Client: The target is a bacterial DUF4258 domain-containing protein: MKVTRYFEATRQRPDRSAIQDEWIQRVVRHPTAEVVQSDGRIRRWAPIVEAEGRYLRVVLLDDGETVHNAFFDRGFTP

The starting antibody Fv, numbered sequentially along its heavy (H:) and light (L:) chains, is: VH: QITLKESGPTLVKPTQTLTLTCTVSGFSLRIANVNWIRQPPGKALEWLGVIKRNGKKDYNAAFMSRLTITKDNSKNQVVLTMNNMDPVDTATYYCARSQSFDGGTEFYYWGQGTLVTVSS VL: DIQMTQSPSSLSASVGDRVTITCKASQDIRKSLAWYQQKPGKAPKLLIYDAKYRRTGVPDRFSGSGYGTDFTFTISSLQPEDIATYFCQQGYSSSATFGQGTKLEIK

Predicted structure:
């Protein structure tokens, strides 16, 4: 899994370390919603059943392969 | 919502060219691959080909001599063209989205499918 | 082309039974195997990807295992709504191929 240095640094935080790589792969491969940003970055969302159905947002760079950010998005409505 | 829907003729005559359109919604063709897959009645699924997010194409070798897949990103449309249709090409035709992330390819989102009958 | 061979081609079982379906690839496909359920007149539904991971919303009675060439799909306790055709698909090569399917009936 390709990641940015920003992603590596932020996942060291205690609240981010619980997010499994497999959940990120699941969101990227099987999103239930997605948006392309004006800068070409891609936002993808999917619910994570292991995390009480909370929606995980994953942000990819414009290459569609490099993970920049991942967090539970309380503001997302499907 | 991420959706795909096939449209086009349901009956073609032998030797005619089939044209099917897949209309997508809830996602951009710039960030996902769209595949064509068919199923003859009572038989296994057959993958026909893919048009990738970057516009590159791959075709099943068994069909590549008579198969063309194109897309128009601005219209959210992927078009299958298949020449020289024969009664053995009678099948339900599906479009399906795939992602090429970390090596594996599976088809999570499918259209409802459209039955194409080839007969005189 | 990578050939996918399923066994058995049909199966009849009772509610509550454990059901096992196998899929063999003609060459090493590593983990790149998916399982689908298809009901009459409907598009296939993905159940399992990468040999063992359930699609979100798929009941945990459905499971998969395997690596390389030999793969197994299991329904731990068959339910009436599980009447369908089940098939595998390799996603290792650019030219995806599908098993011929297993028709599952409740007796």
């Amino acid at each position: 899994m390709k990641v940015t240095r920003y992603f590596e640094a932020t996942r060291q935080r205690p609240d981010r370390s619980a997010i499994q790589d497999e959940w990120i792969q699941r969101v990227v491969r099987h999103p239930t919603a997605e948006v392309v940003q004006s800068d070409g970055r891609i936002r993808r969302w999917a619910p994570i059943v292991e995390a009480e159905g909370r929606y995980l947002r994953v942000v990819l760079l414009d290459d569609g392969e490099t993970v920049h950010n991942a967090f539970f998005d309380r503001g997302f409505t499907p | 919502q991420i959706t795909l829907k096939e449209s086009g003729p349901t009956l073609v005559k032998p030797t005619q060219t089939l044209t099917l359109t897949c209309t997508v919604s809830g996602f951009s063709l710039r960030i996902a691959n769209v595949n064509w897959i068919r199923q003859p009645p009572g038989k296994a699924l057959e993958w026909l080909g893919v048009i990738k997010r970057n516009g590159k194409k791959d075709y099943n070798a068994a069909f590549m001599s008579r198969l063309t897949i194109t897309k128009d990103n601005s219209k959210n449309q992927v078009v299958l063209t298949m020449n020289n249709m024969d009664p053995v090409d009678t099948a339900t035709y599906y479009c399906a989205r795939s992602q090429s992330f970390d090596g594996g390819t599976e088809f999570y989102y499918w259209g409802q499918g459209t039955l194409v009958t080839v007969s005189s | 082309d990578i050939q996918m061979t399923q066994s058995p081609s049909s199966l009849s079982a009772s509610v509550g039974d454990r059901v096992t379906i196998t899929c063999k690839a003609s060459q090493d496909i590593r983990k790149s195997l998916a399982w689908y359920q298809q009901k009459p007149g409907k598009a296939p539904k993905l159940l399992i990807y990468d040999a063992k991971y359930r699609r979100t919303g798929v009941p945990d009675r459905f499971s998969g295992s395997g690596y390389g060439t030999d793969f197994t799909f299991t329904i731990s306790s068959l339910q009436p709504e599980d009447i369908a055709t089940y098939f595998c698909q390799q996603g290792y090569s650019s030219s995806a191929t599908f098993g011929q399917g297993t028709k599952l009936e409740i007796k």

Consultant: Every structure and binding outcome here is a computed prediction, not a measurement.

Client: The first step is H:Y108H. H:Tyr108 rests against target His30. Is the edit likely to make the binder stickier?

Consultant: No, it is predicted to be far less sticky. No reliable bound arrangement emerges, so histidine's contacts are unknown. It may be a poor neighbour for the target's own histidine.

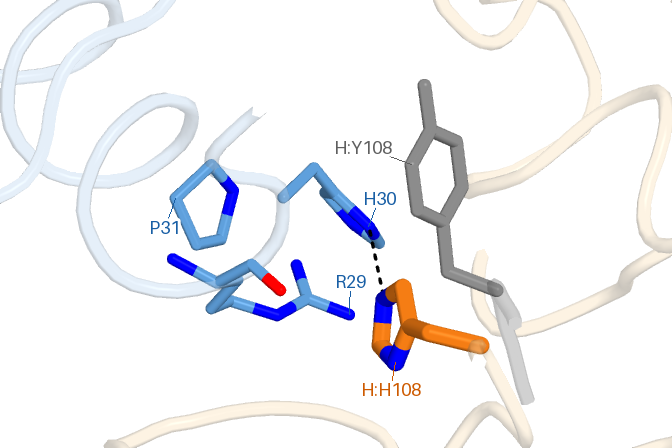
H:Y108H is shown with the old side chain gray, the new one orange, and target Arg29, His30 and Pro31 blue. Throughout, dashed lines are the polar contacts of just the one model drawn; only those that persist from model to model count as bonds in the text.

Client: H:Y108W replaces the same tyrosine beside target His30. Would dropping it from the panel mean missing a better binder?

Consultant: No, predicted binding declines steeply. The complex is again uncertain, though tryptophan's larger ring may be hard to accommodate.

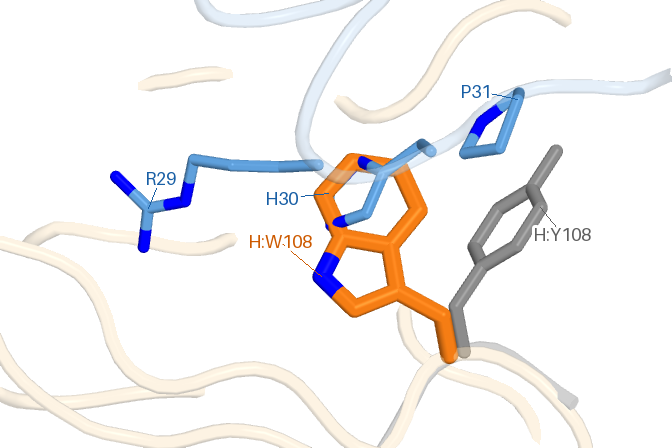
H:Y108W is laid onto the earlier pose beside target Arg29, His30 and Pro31.

Client: H:D102M replaces a CDR-H3 aspartate that touches and hydrogen-bonds to target Gln25. How would you classify its effect on binding?

Consultant: Increased, by prediction, so this becomes the baseline. H:Met102 lies against target Met1 as well as Gln25, and its backbone hydrogen-bonds to target Arg29. A flexible, nonpolar side chain probably suits the neighbouring methionine better than a short, charged one.

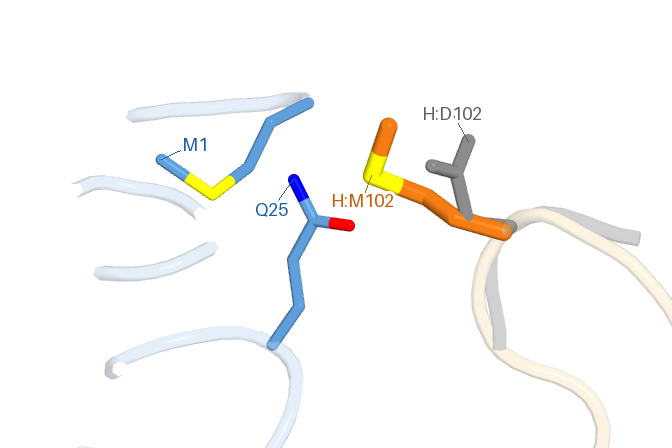
H:D102M is shown with target Met1 and Gln25.

Client: H:Y108T puts threonine in place of the tyrosine against target His30. Does it improve, impair or maintain binding?

Consultant: It is expected to maintain binding, and is not carried forward. Threonine still meets target His30, and L:Thr56 gains a contact with target Pro47. An aromatic ring seems unnecessary, although the contacts don't explain why threonine is tolerated and histidine is not.

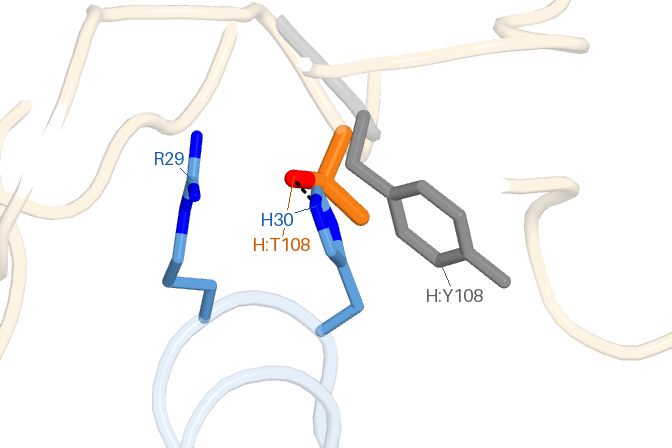
H:Y108T is shown with target Arg29 and His30.

Client: H:E106Q alters a glutamate that forms a salt bridge with target Arg29 and both touches and hydrogen-bonds to target His30. Characterise the outcome.

Consultant: Severely impaired binding is predicted, with no dependable placement on the target. Glutamine keeps roughly the same shape and can still hydrogen-bond, so the missing negative charge is the likely cause.

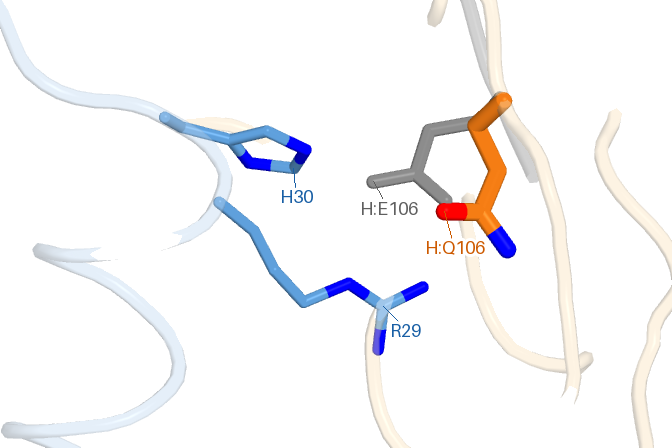
H:E106Q is overlaid on the earlier pose with target Arg29 and His30.

Client: Is H:E106H, replacing that same partner of target Arg29 and His30, likely to make the binder stickier?

Consultant: No, the prediction is much less sticky, and the new contacts cannot be assigned. Histidine is mostly uncharged at neutral pH, so it probably cannot replace the salt bridge.

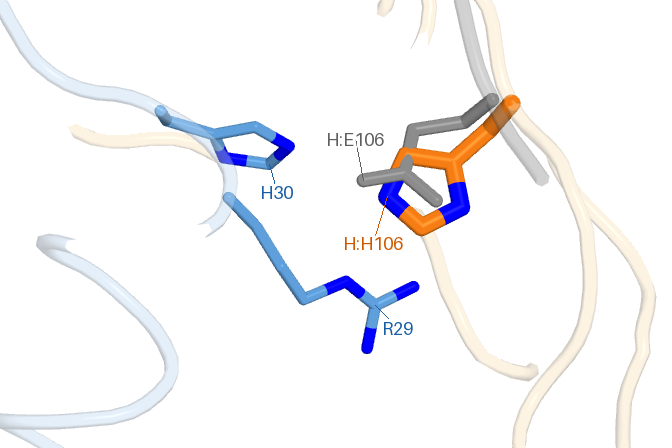
H:E106H is laid onto the earlier pose beside target Arg29 and His30.

Client: H:E106Y swaps the glutamate at target Arg29 and His30 for tyrosine. Would I miss a better binder by leaving it out?

Consultant: No, computed binding falls sharply, with no trustworthy complex. Aromatic rings can stack against arginine, but all three replacements point to a need for the carboxylate. The baseline keeps H:Glu106.

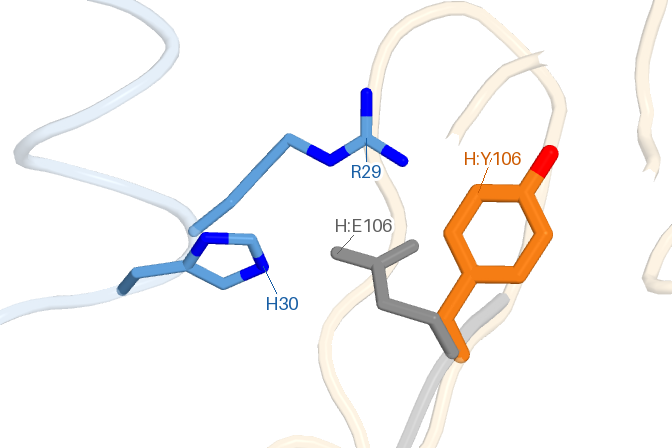
H:E106Y is superimposed on the earlier pose with target Arg29 and His30.

Client: H:R97Y removes an arginine that pairs with target Glu34 but also sits near the like-charged target Arg44. Is binding increased, decreased or unchanged?

Consultant: Greatly decreased in the prediction, which leaves the binder's position unresolved. The salt bridge to target Glu34 is presumably worth more than any relief from repulsion, though the ring may also fit badly.

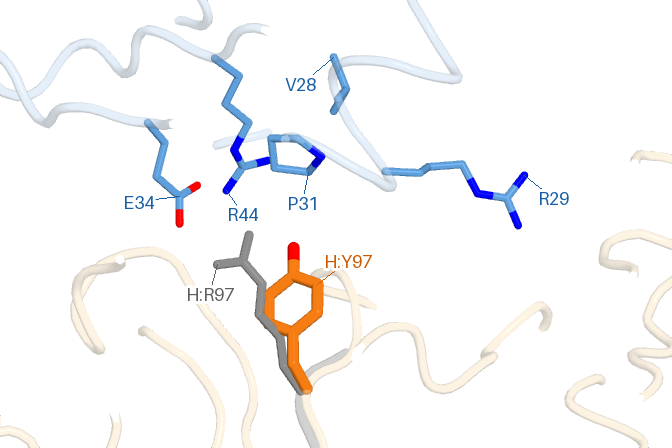
H:R97Y is laid onto the earlier pose near target Pro31, Glu34 and Arg44.

Client: This step combines H:I31Y and H:G104Y. H:Ile31, in CDR-H1, sits against target Glu34, Val36 and Ile42, with a backbone hydrogen bond to target Arg44. The backbone of H:Gly104 hydrogen-bonds to target Arg29. What is your estimate for the pair?

Consultant: It is expected to impair binding heavily, so neither edit is kept. H:Tyr31 retains those contacts except for target Glu34, while H:Tyr104 only grazes target Arg29. H:Phe27 also loses target Glu34. H:Arg53 gives up a hydrogen bond to the backbone of target Asp62, gaining contact with target Gly64 and a salt bridge with target Glu65. The added bulk may shift the binder, but neither edit can be blamed individually.

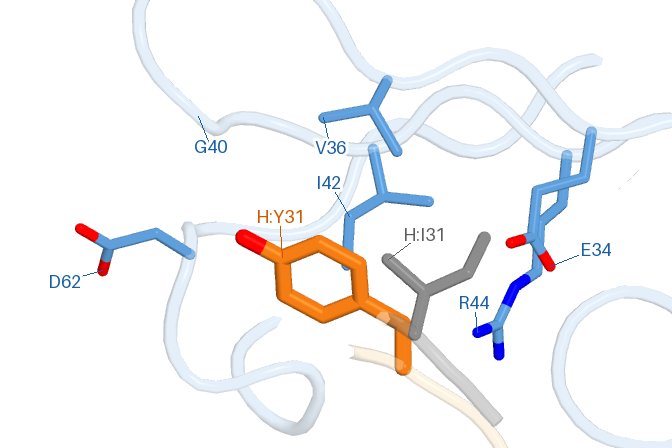
H:I31Y is shown with target Glu34, Val36, Ile42 and Arg44.

Client: H:F27R replaces a CDR-H1 phenylalanine that leans on target Glu34. How would you characterise the outcome?

Consultant: Modelled binding is strongly impaired, and no clear interface emerges. Arginine near a glutamate looks attractive, but target Glu34 already pairs with H:Arg97, so another positive charge may crowd the site.

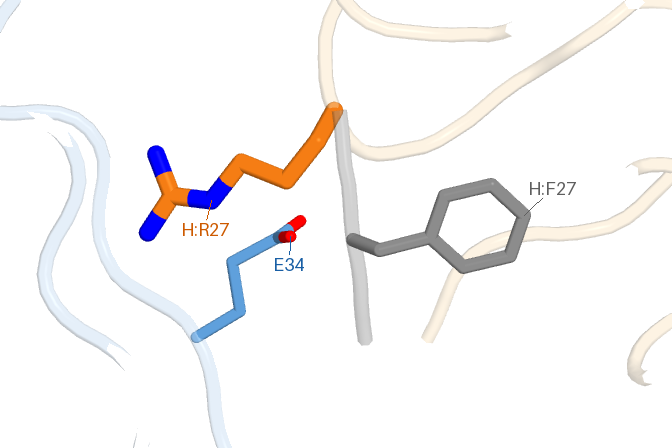
H:F27R is shown with target Glu34.

Client: H:I31R changes the isoleucine lying against target Glu34, Val36 and Ile42. Is a stickier binder likely?

Consultant: No, a far less sticky one is predicted, with too uncertain a structure to read contacts from. The target's valine and isoleucine form a nonpolar patch that probably suits a compact hydrocarbon better than a long, charged side chain.

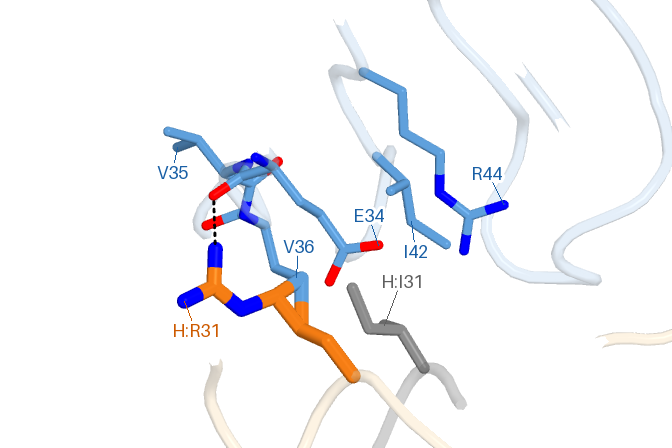
H:I31R is shown beside target Glu34, Val36, Ile42 and Arg44.

Client: H:M102H replaces the methionine touching target Met1 and Gln25, whose backbone bonds to target Arg29. Would omitting it cost me a better binder?

Consultant: No, expected binding declines a great deal, and the binder has no convincing placement. A rigid, polar ring may be unable to follow this surface as methionine does.

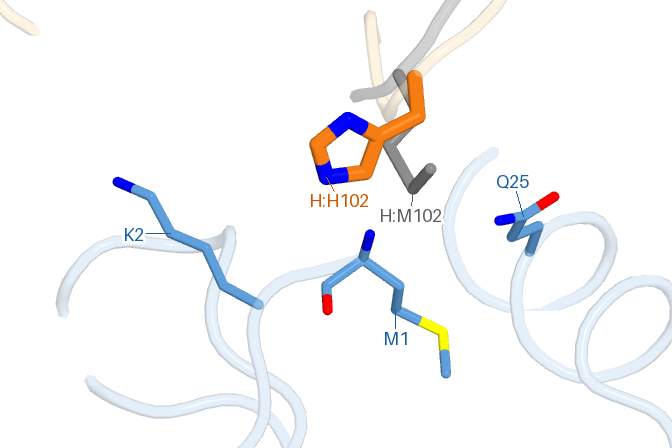
H:M102H is shown with target Met1, Lys2 and Gln25.

Client: H:G104V adds a side chain where glycine's backbone hydrogen-bonds to target Arg29. Classify its effect.

Consultant: Predicted binding is increased, and H:Val104 joins H:Met102 in the baseline. Valine only brushes target Arg29, and H:Phe27 loses its contact with target Glu34, so the contacts don't explain the gain. One possibility is that valine, being more restricted than glycine, steadies the CDR-H3 loop.

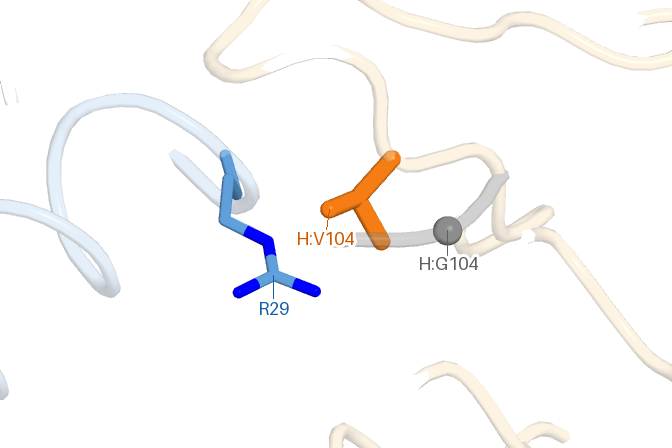
H:G104V is shown with target Arg29.

Client: H:M102F puts phenylalanine where methionine meets target Met1 and Gln25. Would you estimate that it improves, impairs or maintains binding?

Consultant: It impairs predicted binding severely, so methionine stays. Phenylalanine touches the same two residues, which leaves the loss unexplained by contacts alone. Since aspartate and histidine also trail methionine, the position may need flexibility as well as nonpolar character.

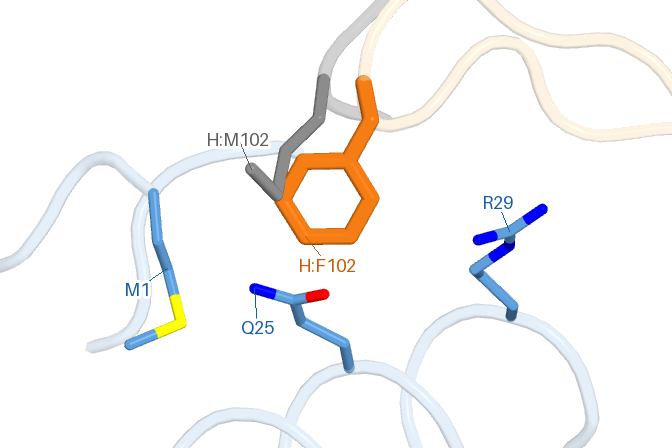
H:M102F is shown with target Met1, Gln25 and Arg29.

Client: This step combines H:Q99N and H:Y108T. In the baseline, H:Gln99 hydrogen-bonds to the backbone of target Val28 and Arg29, and H:Tyr108 rests on target His30. Characterise the outcome.

Consultant: Improved binding is predicted, and both edits enter the baseline. H:Asn99 keeps the bond to the backbone of target Arg29 and nestles against that residue, while H:Thr108 makes only glancing contact with target Arg29 and His30.

Elsewhere, L:Lys31 gains a salt bridge with target Glu22 and L:Tyr49 meets target Arg26, though L:Asp50 now lies near the like-charged target Glu22. L:Tyr53 leaves that glutamate, and H:Tyr109 loses its bond to the backbone of target Pro31. Two smaller side chains may let the Fv settle differently. H:Y108T alone changes little on an earlier baseline, but H:Q99N never appears alone, so the credit goes to the pair.

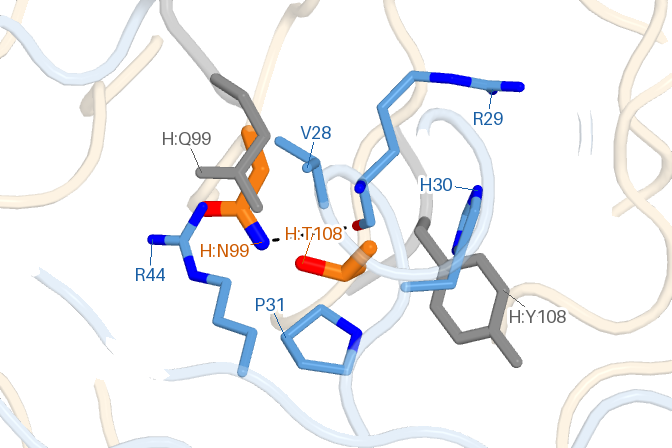
H:Q99N and H:Y108T are shown with target Val28, Arg29, His30 and Pro31.

Client: Which design is best overall?

Consultant: The one carrying H:Q99N, H:D102M, H:G104V and H:Y108T. It is predicted to bind far better than the start, with a confidently modelled interface: VH: QITLKESGPTLVKPTQTLTLTCTVSGFSLRIANVNWIRQPPGKALEWLGVIKRNGKKDYNAAFMSRLTITKDNSKNQVVLTMNNMDPVDTATYYCARSNSFMGVTEFTYWGQGTLVTVSS VL: DIQMTQSPSSLSASVGDRVTITCKASQDIRKSLAWYQQKPGKAPKLLIYDAKYRRTGVPDRFSGSGYGTDFTFTISSLQPEDIATYFCQQGYSSSATFGQGTKLEIK

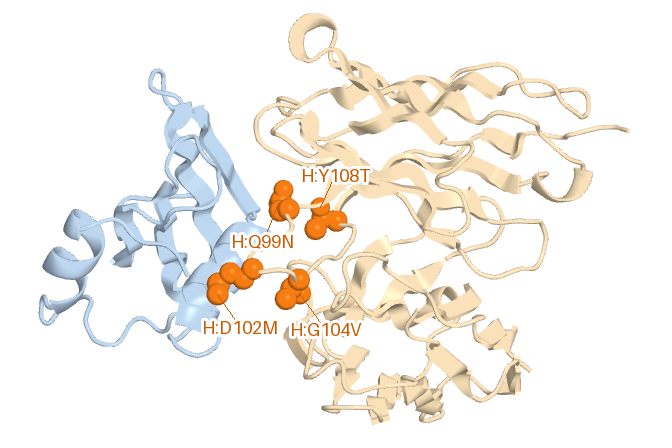
The whole final complex is shown with the target pale blue, the binder pale orange, and side chains that differ from the start as orange spheres.

Client: What does this target want from a binder?

Consultant: The predictions favor an interface built around target Arg29, with acidic partners at H:Glu106 and L:Asp50 and packing from H:Asn99, H:Phe101 and, lightly, H:Val104. They favor positive side chains opposite the target's glutamates: H:Arg97 at Glu34 and L:Lys31 at Glu22. The support for H:Phe101 and the light chain comes from modelled contacts alone.

For the nonpolar patches, they favor compact H:Ile31 against target Val36 and Ile42, and flexible H:Met102 against target Met1 and neighbouring Gln25. H:108 accepts tyrosine or threonine, with threonine accompanying H:Asn99 in the best design.

They weigh against removing the charge at H:106 or H:97, placing arginine at H:27 or H:31, using histidine or phenylalanine at H:102, using histidine or tryptophan at H:108, and putting tyrosines at H:31 and H:104 together.